A nanobody against tubulin-specific chaperone A

A lone tyrosine stands among the charged and aliphatic side chains of a helical patch on tubulin-specific chaperone A from Lepeophtheirus salmonis. That patch is the site for our binder, a nanobody.

Target sequence, possibly a single domain of the protein: MDQKIKKLKIQTGVVKRLGKEKLSYRKEADMQKAKVEKMKADGRDECEVKKMNECMQESLMMIPDCHRRLENAIPELKAILNEFNSEEYNGNGDVLAAKKALEDSEEHLKAQ

Starting nanobody: EVQLVESGGGLVQAGGSLRLSCVASGITDAIYNMAWYRQPPGNERDWVATIRGRMLRYADSVKGRFTVSRDNAKNTLYLQMNSLEPEDTATYYCWDKIFEIWGQGTLVTVSS

Predicted starting complex, target first:
């Protein structure tokens, strides 16, 4: 029991983290894009603009990586969660958190 | 619960080397968007290095001397510090961007 709950909590954390990480890279890429546009408008040095653009591109490249890792992590969480299908777990906080993480992961997978 | 635990600090002579570890307990896939910071005695916490996916970035003051690496199987982030100088004396912290949590720090003292 304790070991099964531990596995559930760990894999729930993995799924949650990958989803948040993907969102974080999108947010950073958007912020970096706005900064590149402002630097160009302000007449900043071309080397500085190029460096910021490279940071933006790296953030964008990490989004599909997070997506693939999230896709790979979800089936494992579902398998673990399936071991908690009896009525005695219907209010369990860790089970509810795992279900929430799976719901959120569907939105993260849809996001670009 | 997710915690970051740094270790590997200590007293070392100038020119020496030290490797710090940061173990991310409670999650198995934590080492994709993390950073090292340091706080010299009586000063503000300064950025040292970042790992973001496959991108590694370093503060100018440590480039060529410090190397970040990770072991995802052990959920451990490393900071290899070479050619240490007295100015590197500080408490070193790891930081997780995704969950926005800090470790408790590990003290590095570099003597002349």
């Amino acid at each position: 029991m304790d070991q099964k709950i531990k596995k559930l909590k760990i894999q729930t954390g993995v799924v949650k983290r990958l989803g948040k990480e993907k969102l974080s890279y999108r947010k950073e890429a958007d912020m970096q894009k706005a900064k590149v546009e402002k630097m160009k408008a302000d007449g900043r040095d071309e080397c500085e603009v190029k460096k910021m653009n490279e940071c933006m591109q790296e953030s964008l490249m990490m989004i599909p990586d997070c997506h693939r890792r999230l896709e790979n992590a979800i089936p494992e969480l579902k398998a673990i969660l399936n071991e908690f299908n009896s009525e005695e777990y219907n209010g369990n906080g860790d089970v509810l958190a795992a279900k929430k993480a799976l719901e959120d992961s569907e939105e993260h997978l849809k996001a670009q | 619960e997710v915690q970051l635990v740094e270790s590997g600090g200590g007293l070392v002579q100038a020119g020496g080397s030290l490797r710090l570890s940061c173990v991310a307990s409670g999650i198995t896939d934590a080492i994709y968007n993390m950073a090292w910071y340091r706080q010299p005695p009586g000063n503000e916490r300064d950025w040292v290095a970042t790992i973001r996916g496959r991108m590694l970035r370093y503060a100018d003051s440590v480039k060529g001397r410090f190397t970040v690496s990770r072991d995802n199987a052990k959920n451990t982030l490393y900071l290899q510090m070479n050619s240490l100088e007295p100015e590197d004396t500080a408490t070193y912290y790891c930081w997780d961007k995704i969950f926005e949590i800090w470790g408790q720090g590990t003290l590095v003292t570099v003597s002349s």

Residues are numbered sequentially along each chain, without an antibody numbering scheme. Every swap is in the nanobody, and each design is compared with the best so far, called the reference. All structures and binding effects here are computed, and only experiments could confirm them.

1. What does M55L do in CDR2? Prediction: the modelled interface is essentially unchanged. Methionine rests against target E58, and the shorter, branched leucine does the same, so either nonpolar side chain seems adequate in this setting. The starting nanobody remains the reference.

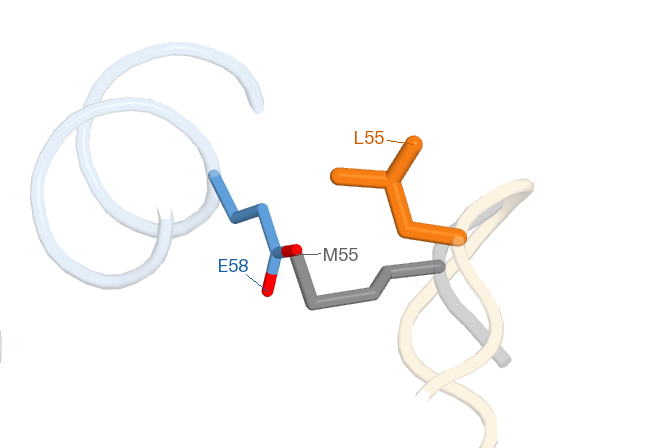
M55L beside target E58, with the old side chain gray, the new one orange and target residues blue. The close-ups each come from a single predicted structure, whose polar contacts are dashed; the text counts only contacts that most of the models share.

2. What follows from A30G in CDR1? Prediction: the modelled interface improves. Alanine makes a backbone hydrogen bond to target R17, whereas glycine has no lasting contact with the target. The contacts do not explain the gain, though glycine's freer backbone may let the loop settle more comfortably. A30G enters the reference.

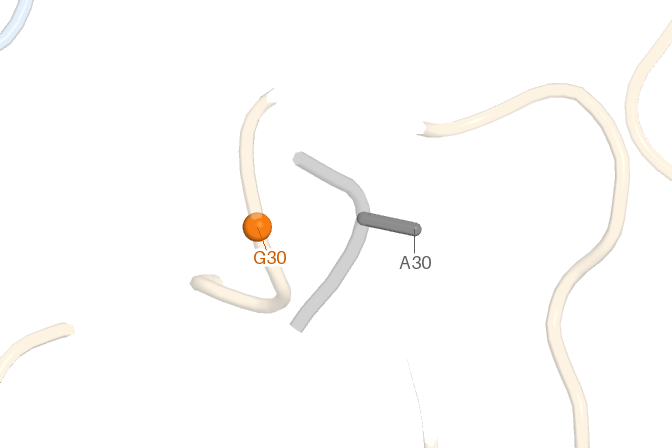
A30G, with the old binder laid onto the new pose and no target residue near enough to draw.

3. How does G53N+I98V fare, spanning CDR2 and CDR3? Prediction: the pair is expected to diminish binding. In the reference, G53 grazes target Y25 and M62, while I98 lies against target R17, K20 and E21. The variant cannot be placed reliably. Asparagine adds bulk and valine removes a carbon, and either could be responsible.

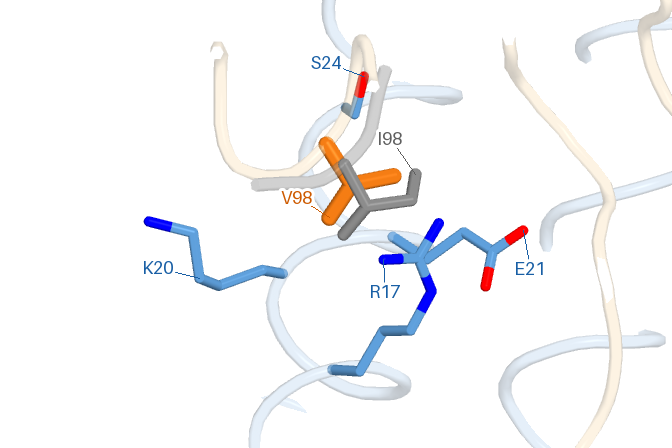
I98V with target R17, K20, E21 and S24.

4. What happens with I98P alone? Prediction: the modelled interface deteriorates. Target R17, K20 and E21 have charged tips but hydrocarbon stems, which give isoleucine a surface to lie on. Proline reaches less far and constrains the backbone, so it may fit that surface poorly, although no dependable pose emerges to show it.

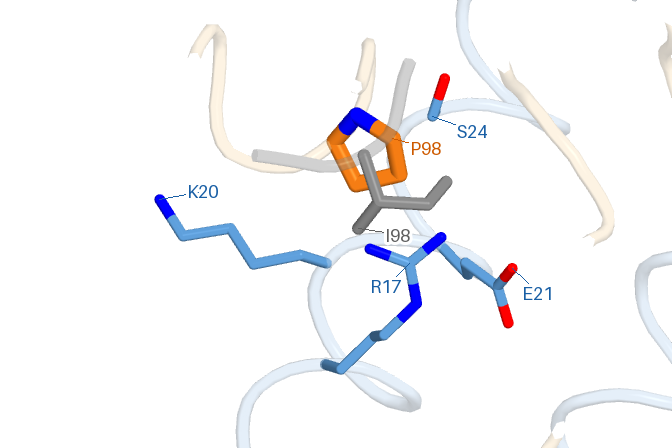
I98P with target R17, K20, E21 and S24.

5. What about G53A+D96F, in CDR2 and CDR3? Prediction: binding is computed to weaken, and the binder's position becomes uncertain. Phenylalanine cannot replace the salt bridge from D96 to target R17, and alanine adds a methyl group where glycine skims target Y25 and M62. The lost charge is a plausible cause, but the swaps are not separated.

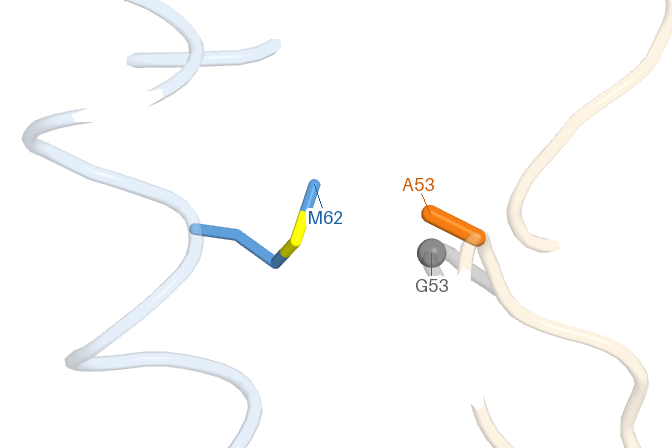
G53A beside target M62.

6. Where does Y32L in CDR1 lead? Prediction: it leads to a poorer modelled interface. Y32 leans on target R69 and hydrogen-bonds through a backbone group to target Y25, while the leucine variant has no trustworthy pose. A flat aromatic ring may suit the arginine better than a branched side chain does.

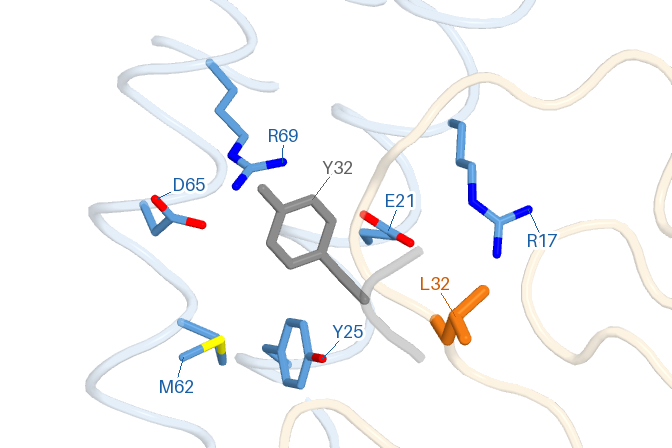
Y32L among target R17, E21, Y25, M62 and R69.

7. What is the effect of I98Y in CDR3? Prediction: binding is expected to fall sharply. Isoleucine's packing against target R17, K20 and E21 gives way to an unresolved binding mode. Since the smaller proline also does worse, the position probably calls for isoleucine's particular size and shape.

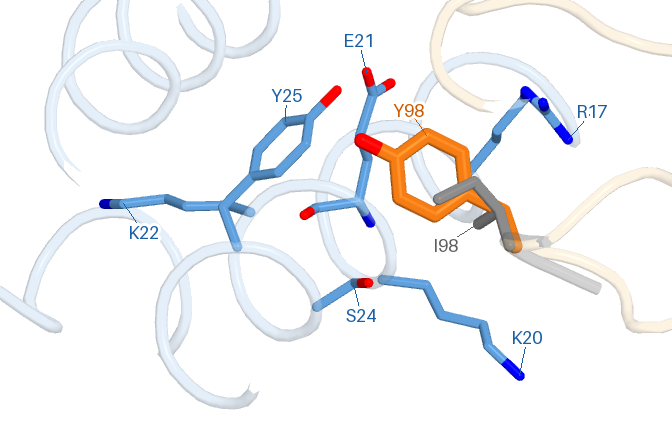
I98Y laid onto the earlier design's pose, near target R17, K20, E21, S24 and Y25.

8. How does I27L+D96T, in CDR1 and CDR3, compare? Prediction: the modelled interface deteriorates severely. Both original residues meet target R17, I27 by packing and D96 by a salt bridge. Leucine moves the branch point, threonine removes the charge, and no convincing pose remains. Design 5 also gives up D96, which raises suspicion without isolating the cause.

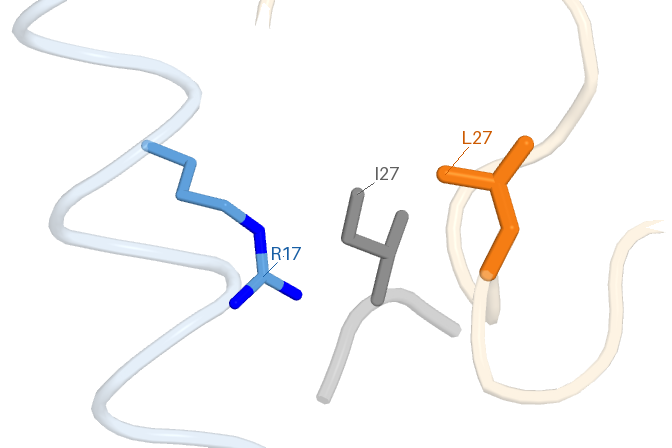
I27L beside target R17.

9. What comes of M55L+F99M, in CDR2 and CDR3? Prediction: the pair is expected to boost binding greatly. L55 touches target C55 in addition to E58, while M99 stays on target R17 but loses phenylalanine's contact with target K20. Elsewhere, binder N33 settles against target Y25, and binder R54 gains packing and a backbone hydrogen bond with target E58.

M55L is neutral in design 1, so the gain may come from F99M, from the pairing, or from the presence of G30. Both swaps join the reference.

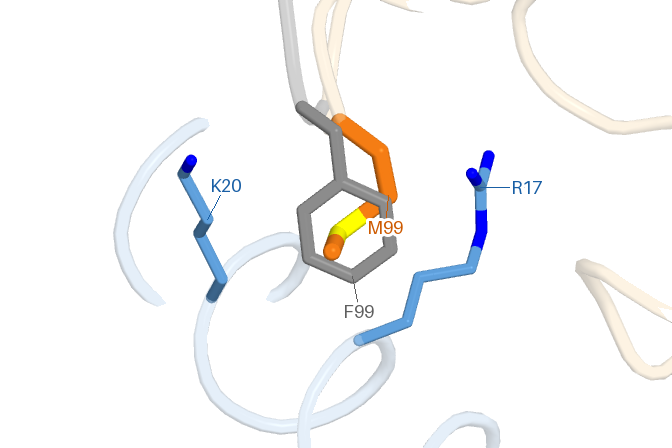
F99M with target R17 and K20.

10. What does N33I bring to CDR1? Prediction: it brings a large loss in modelled binding. Asparagine sits against target Y25, and with isoleucine the complex has no well-defined arrangement. A nonpolar residue might seem a natural partner for a ring, but tyrosine also carries a hydroxyl, and a compact amide may suit it better.

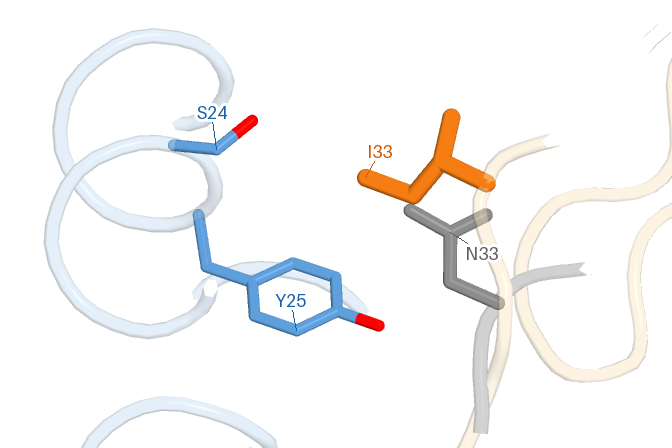
N33I with target S24 and Y25.

11. How does the interface respond to G53L in CDR2? Prediction: the model deteriorates markedly. Glycine only brushes target E58 and M62. Leucine packs against that methionine, and binder R52 gains a salt bridge to target E58. However, binder R54 loses its packing and salt bridge with that glutamate, and binder T28 loses its hydrogen bond to target R17. The added bulk seems to displace more useful contacts.

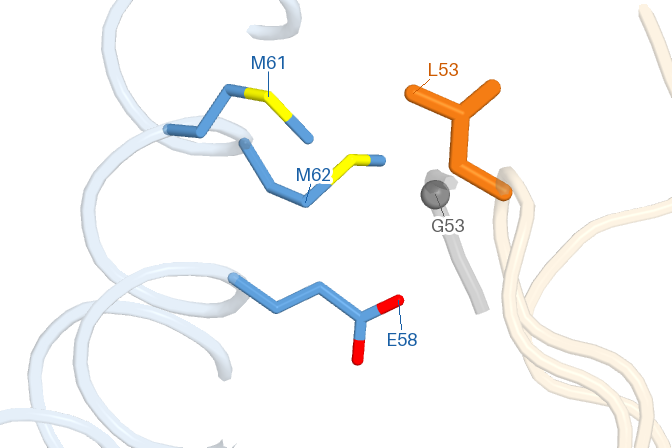
G53L with target E58, M61 and M62.

12. What changes with K97P in CDR3? Prediction: the swap is expected to boost binding. Lysine by now scarcely reaches target E28, and proline has no persistent target contact. Binder N33, though, gains a hydrogen bond to target Y25 and a backbone hydrogen bond to target R17. Proline may act indirectly, holding CDR3 in a helpful shape. K97P is carried into the reference.

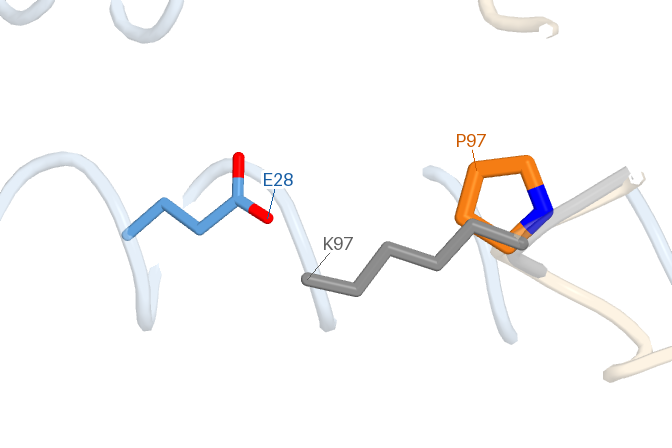
K97P near target E28.

13. What does I98H do next door? Prediction: computed binding drops steeply. I98 lies along target R17, K20 and E21 and makes a backbone hydrogen bond to that lysine. With histidine, no reliable docking is found. Its polar ring is probably a poor match for those hydrocarbon stems, consistent with a preference for isoleucine's shape.

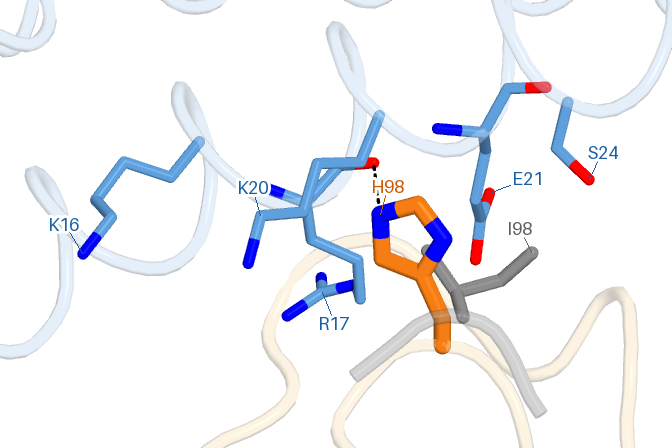
I98H with target K16, R17, K20, E21 and S24.

14. How does R54L+M99L turn out, in CDR2 and CDR3? Prediction: the modelled interface is much worse. R54 touches target M61 and holds target E58 through packing, a salt bridge and a backbone hydrogen bond, whereas L54 keeps no stable contact. L99 retains target R17 but lets go of K20, which M99 reaches in this reference.

CDR1 also shifts, with binder T28 moving from target R17 to I10, and binder D29 from target L18 to V14. Losing the arginine looks the likelier cause, though neither swap is tested alone.

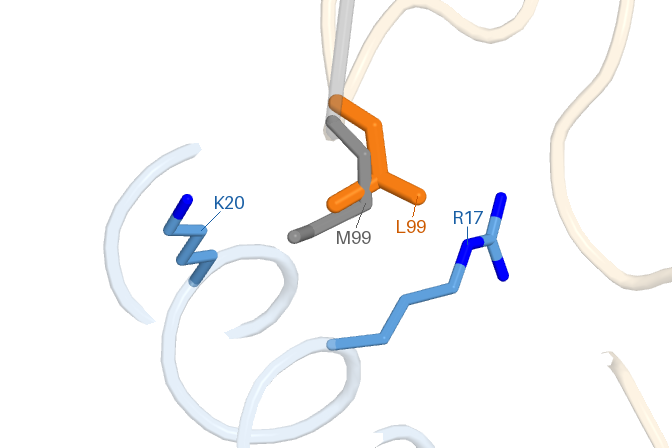
M99L with target R17 and K20.

15. What does Y32L do in the present reference? Prediction: it is expected to diminish binding substantially. Tyrosine rests on target R69, but leucine turns to target E21. Binder D29 trades its salt bridge with target R69 for a backbone hydrogen bond, and binder T28 leaves target R17 for V14. The ring appears to keep CDR1 in register.

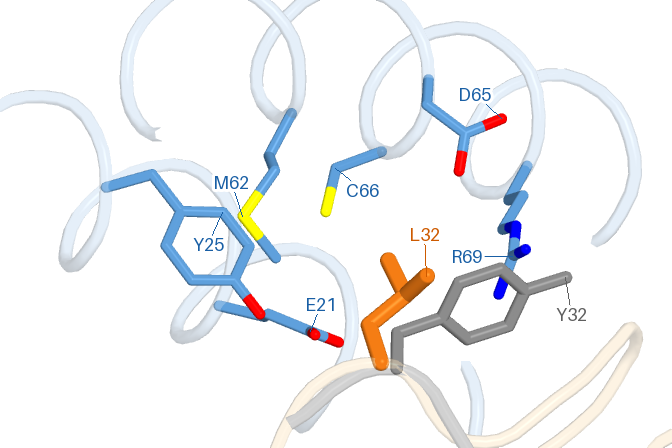
Y32L among target E21, Y25, M62, D65 and R69.

16. And I27T, in the same loop? Prediction: the modelled interface deteriorates. Isoleucine lightly touches target G13, V14 and R17, while the smaller, polar threonine sits against G13. Binder D29 now comes close to target E21, and repulsion between these negative charges may account for the decline.

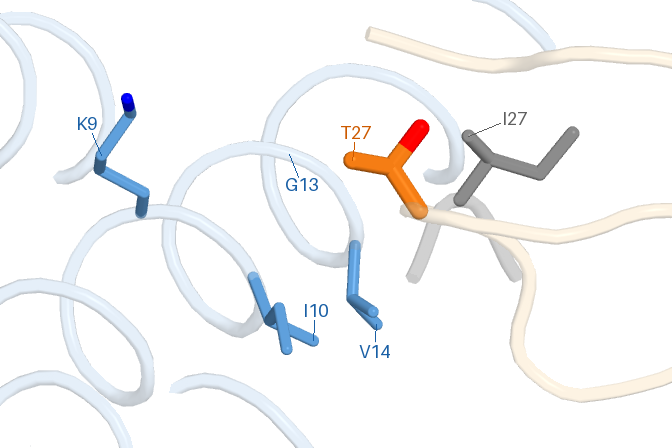
I27T with target K9, I10, G13 and V14.

17. What results from N33L+D96L, in CDR1 and CDR3? Prediction: binding is computed to be far weaker, with no credible pose. N33 hydrogen-bonds to target Y25 and, through a backbone group, to target R17, while D96 pairs with that arginine's charge. Leucine offers neither side-chain hydrogen bonds nor charge, but the loss cannot be divided between the swaps.

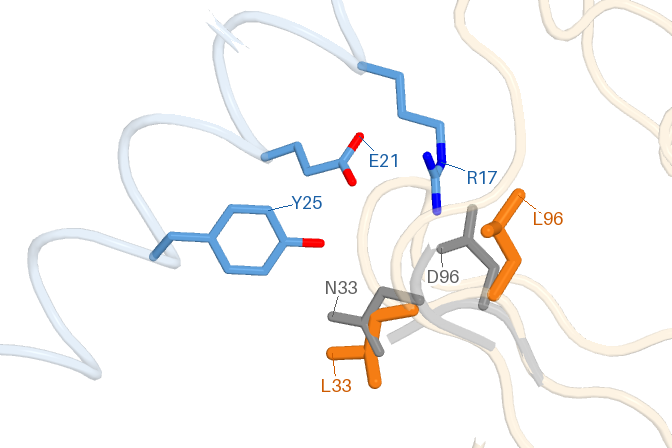
N33L+D96L laid onto the earlier design's pose, near target R17, E21 and Y25.

18. What happens when L55M restores the original CDR2 residue? Prediction: the modelled interface suffers heavily. Leucine touches target C55 and E58, but methionine keeps only E58. Binder R54 loses its backbone hydrogen bond to that glutamate, and binder T28 separates from target R17. The same two residues are interchangeable in design 1, so leucine's advantage apparently depends on the other swaps now present.

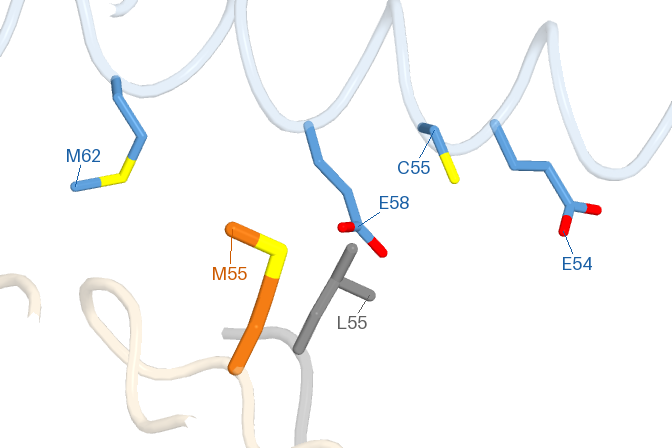
L55M with target E54, C55, E58 and M62.

19. How does R52K+M99Q perform, in CDR2 and CDR3? Prediction: the pair is expected to diminish binding greatly. Lysine preserves arginine's salt bridge to target E28 and hydrogen bond to target S59, and adds packing on target Y25 and M62. Glutamine only grazes target R17 and K20, where methionine lies snugly.

Binder R57 gains a salt bridge to target E58, but binder T28 and D29 slip off target R17 and L18. Either swap could cause the shift, and the added contacts evidently do not make up for what is lost.

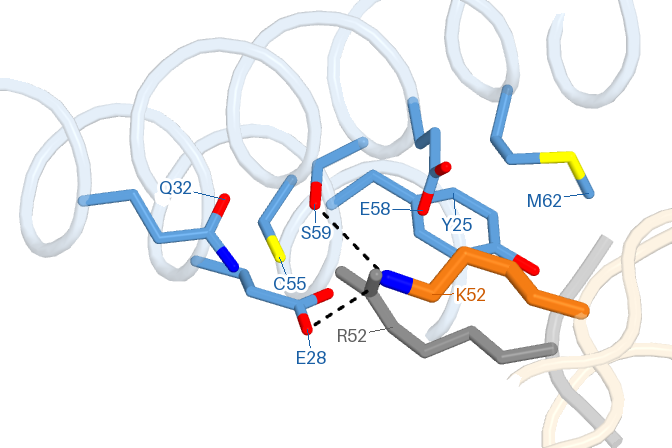
R52K among target Y25, E28, C55, E58, S59 and M62.

The best overall is design 12, which carries A30G+M55L+K97P+F99M. It has a confidently modelled interface and is predicted to bind far better than the starting nanobody.

Final nanobody: EVQLVESGGGLVQAGGSLRLSCVASGITDGIYNMAWYRQPPGNERDWVATIRGRLLRYADSVKGRFTVSRDNAKNTLYLQMNSLEPEDTATYYCWDPIMEIWGQGTLVTVSS

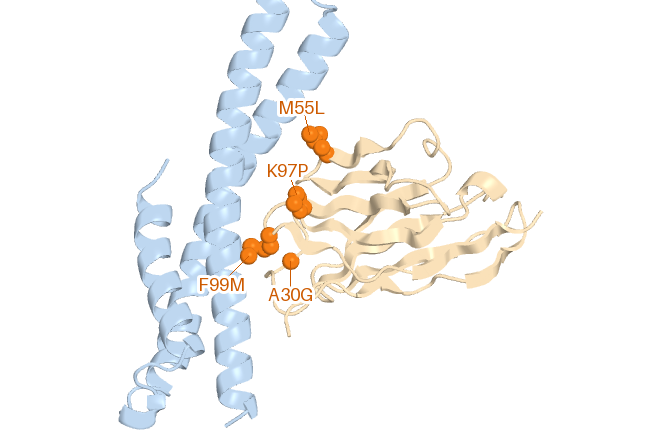
The whole final complex, with the target pale blue, the binder pale orange and side chains that differ from the start as orange spheres.

What, then, does this target want? The predictions favor a binder that surrounds target R17, with aspartate at 96 for its charge, threonine at 28 for a hydrogen bond, and I98 and M99 along the stems of that arginine and target K20. They favor a compact amide at binder 33 for target Y25, and an aromatic Y32 with an acidic D29 for target R69.

In CDR2, the preferred model pairs binder R52 with target E28 and S59, and binder R54 with target E58, while binder L55 covers target C55. The evidence for R52, R54, D96 and M99 is less direct, because they change only alongside other swaps. Glycine at 30 and proline at 97 seem to help through loop shape.

The predictions weigh against bulk at binder 53, proline or aromatic rings at 98, leucine at 32, threonine at 27, and nonpolar replacements for the residues that make salt bridges or side-chain hydrogen bonds. They favor keeping CDR1 seated on target R17 and CDR2 on target E58 over gaining a local contact that unseats either.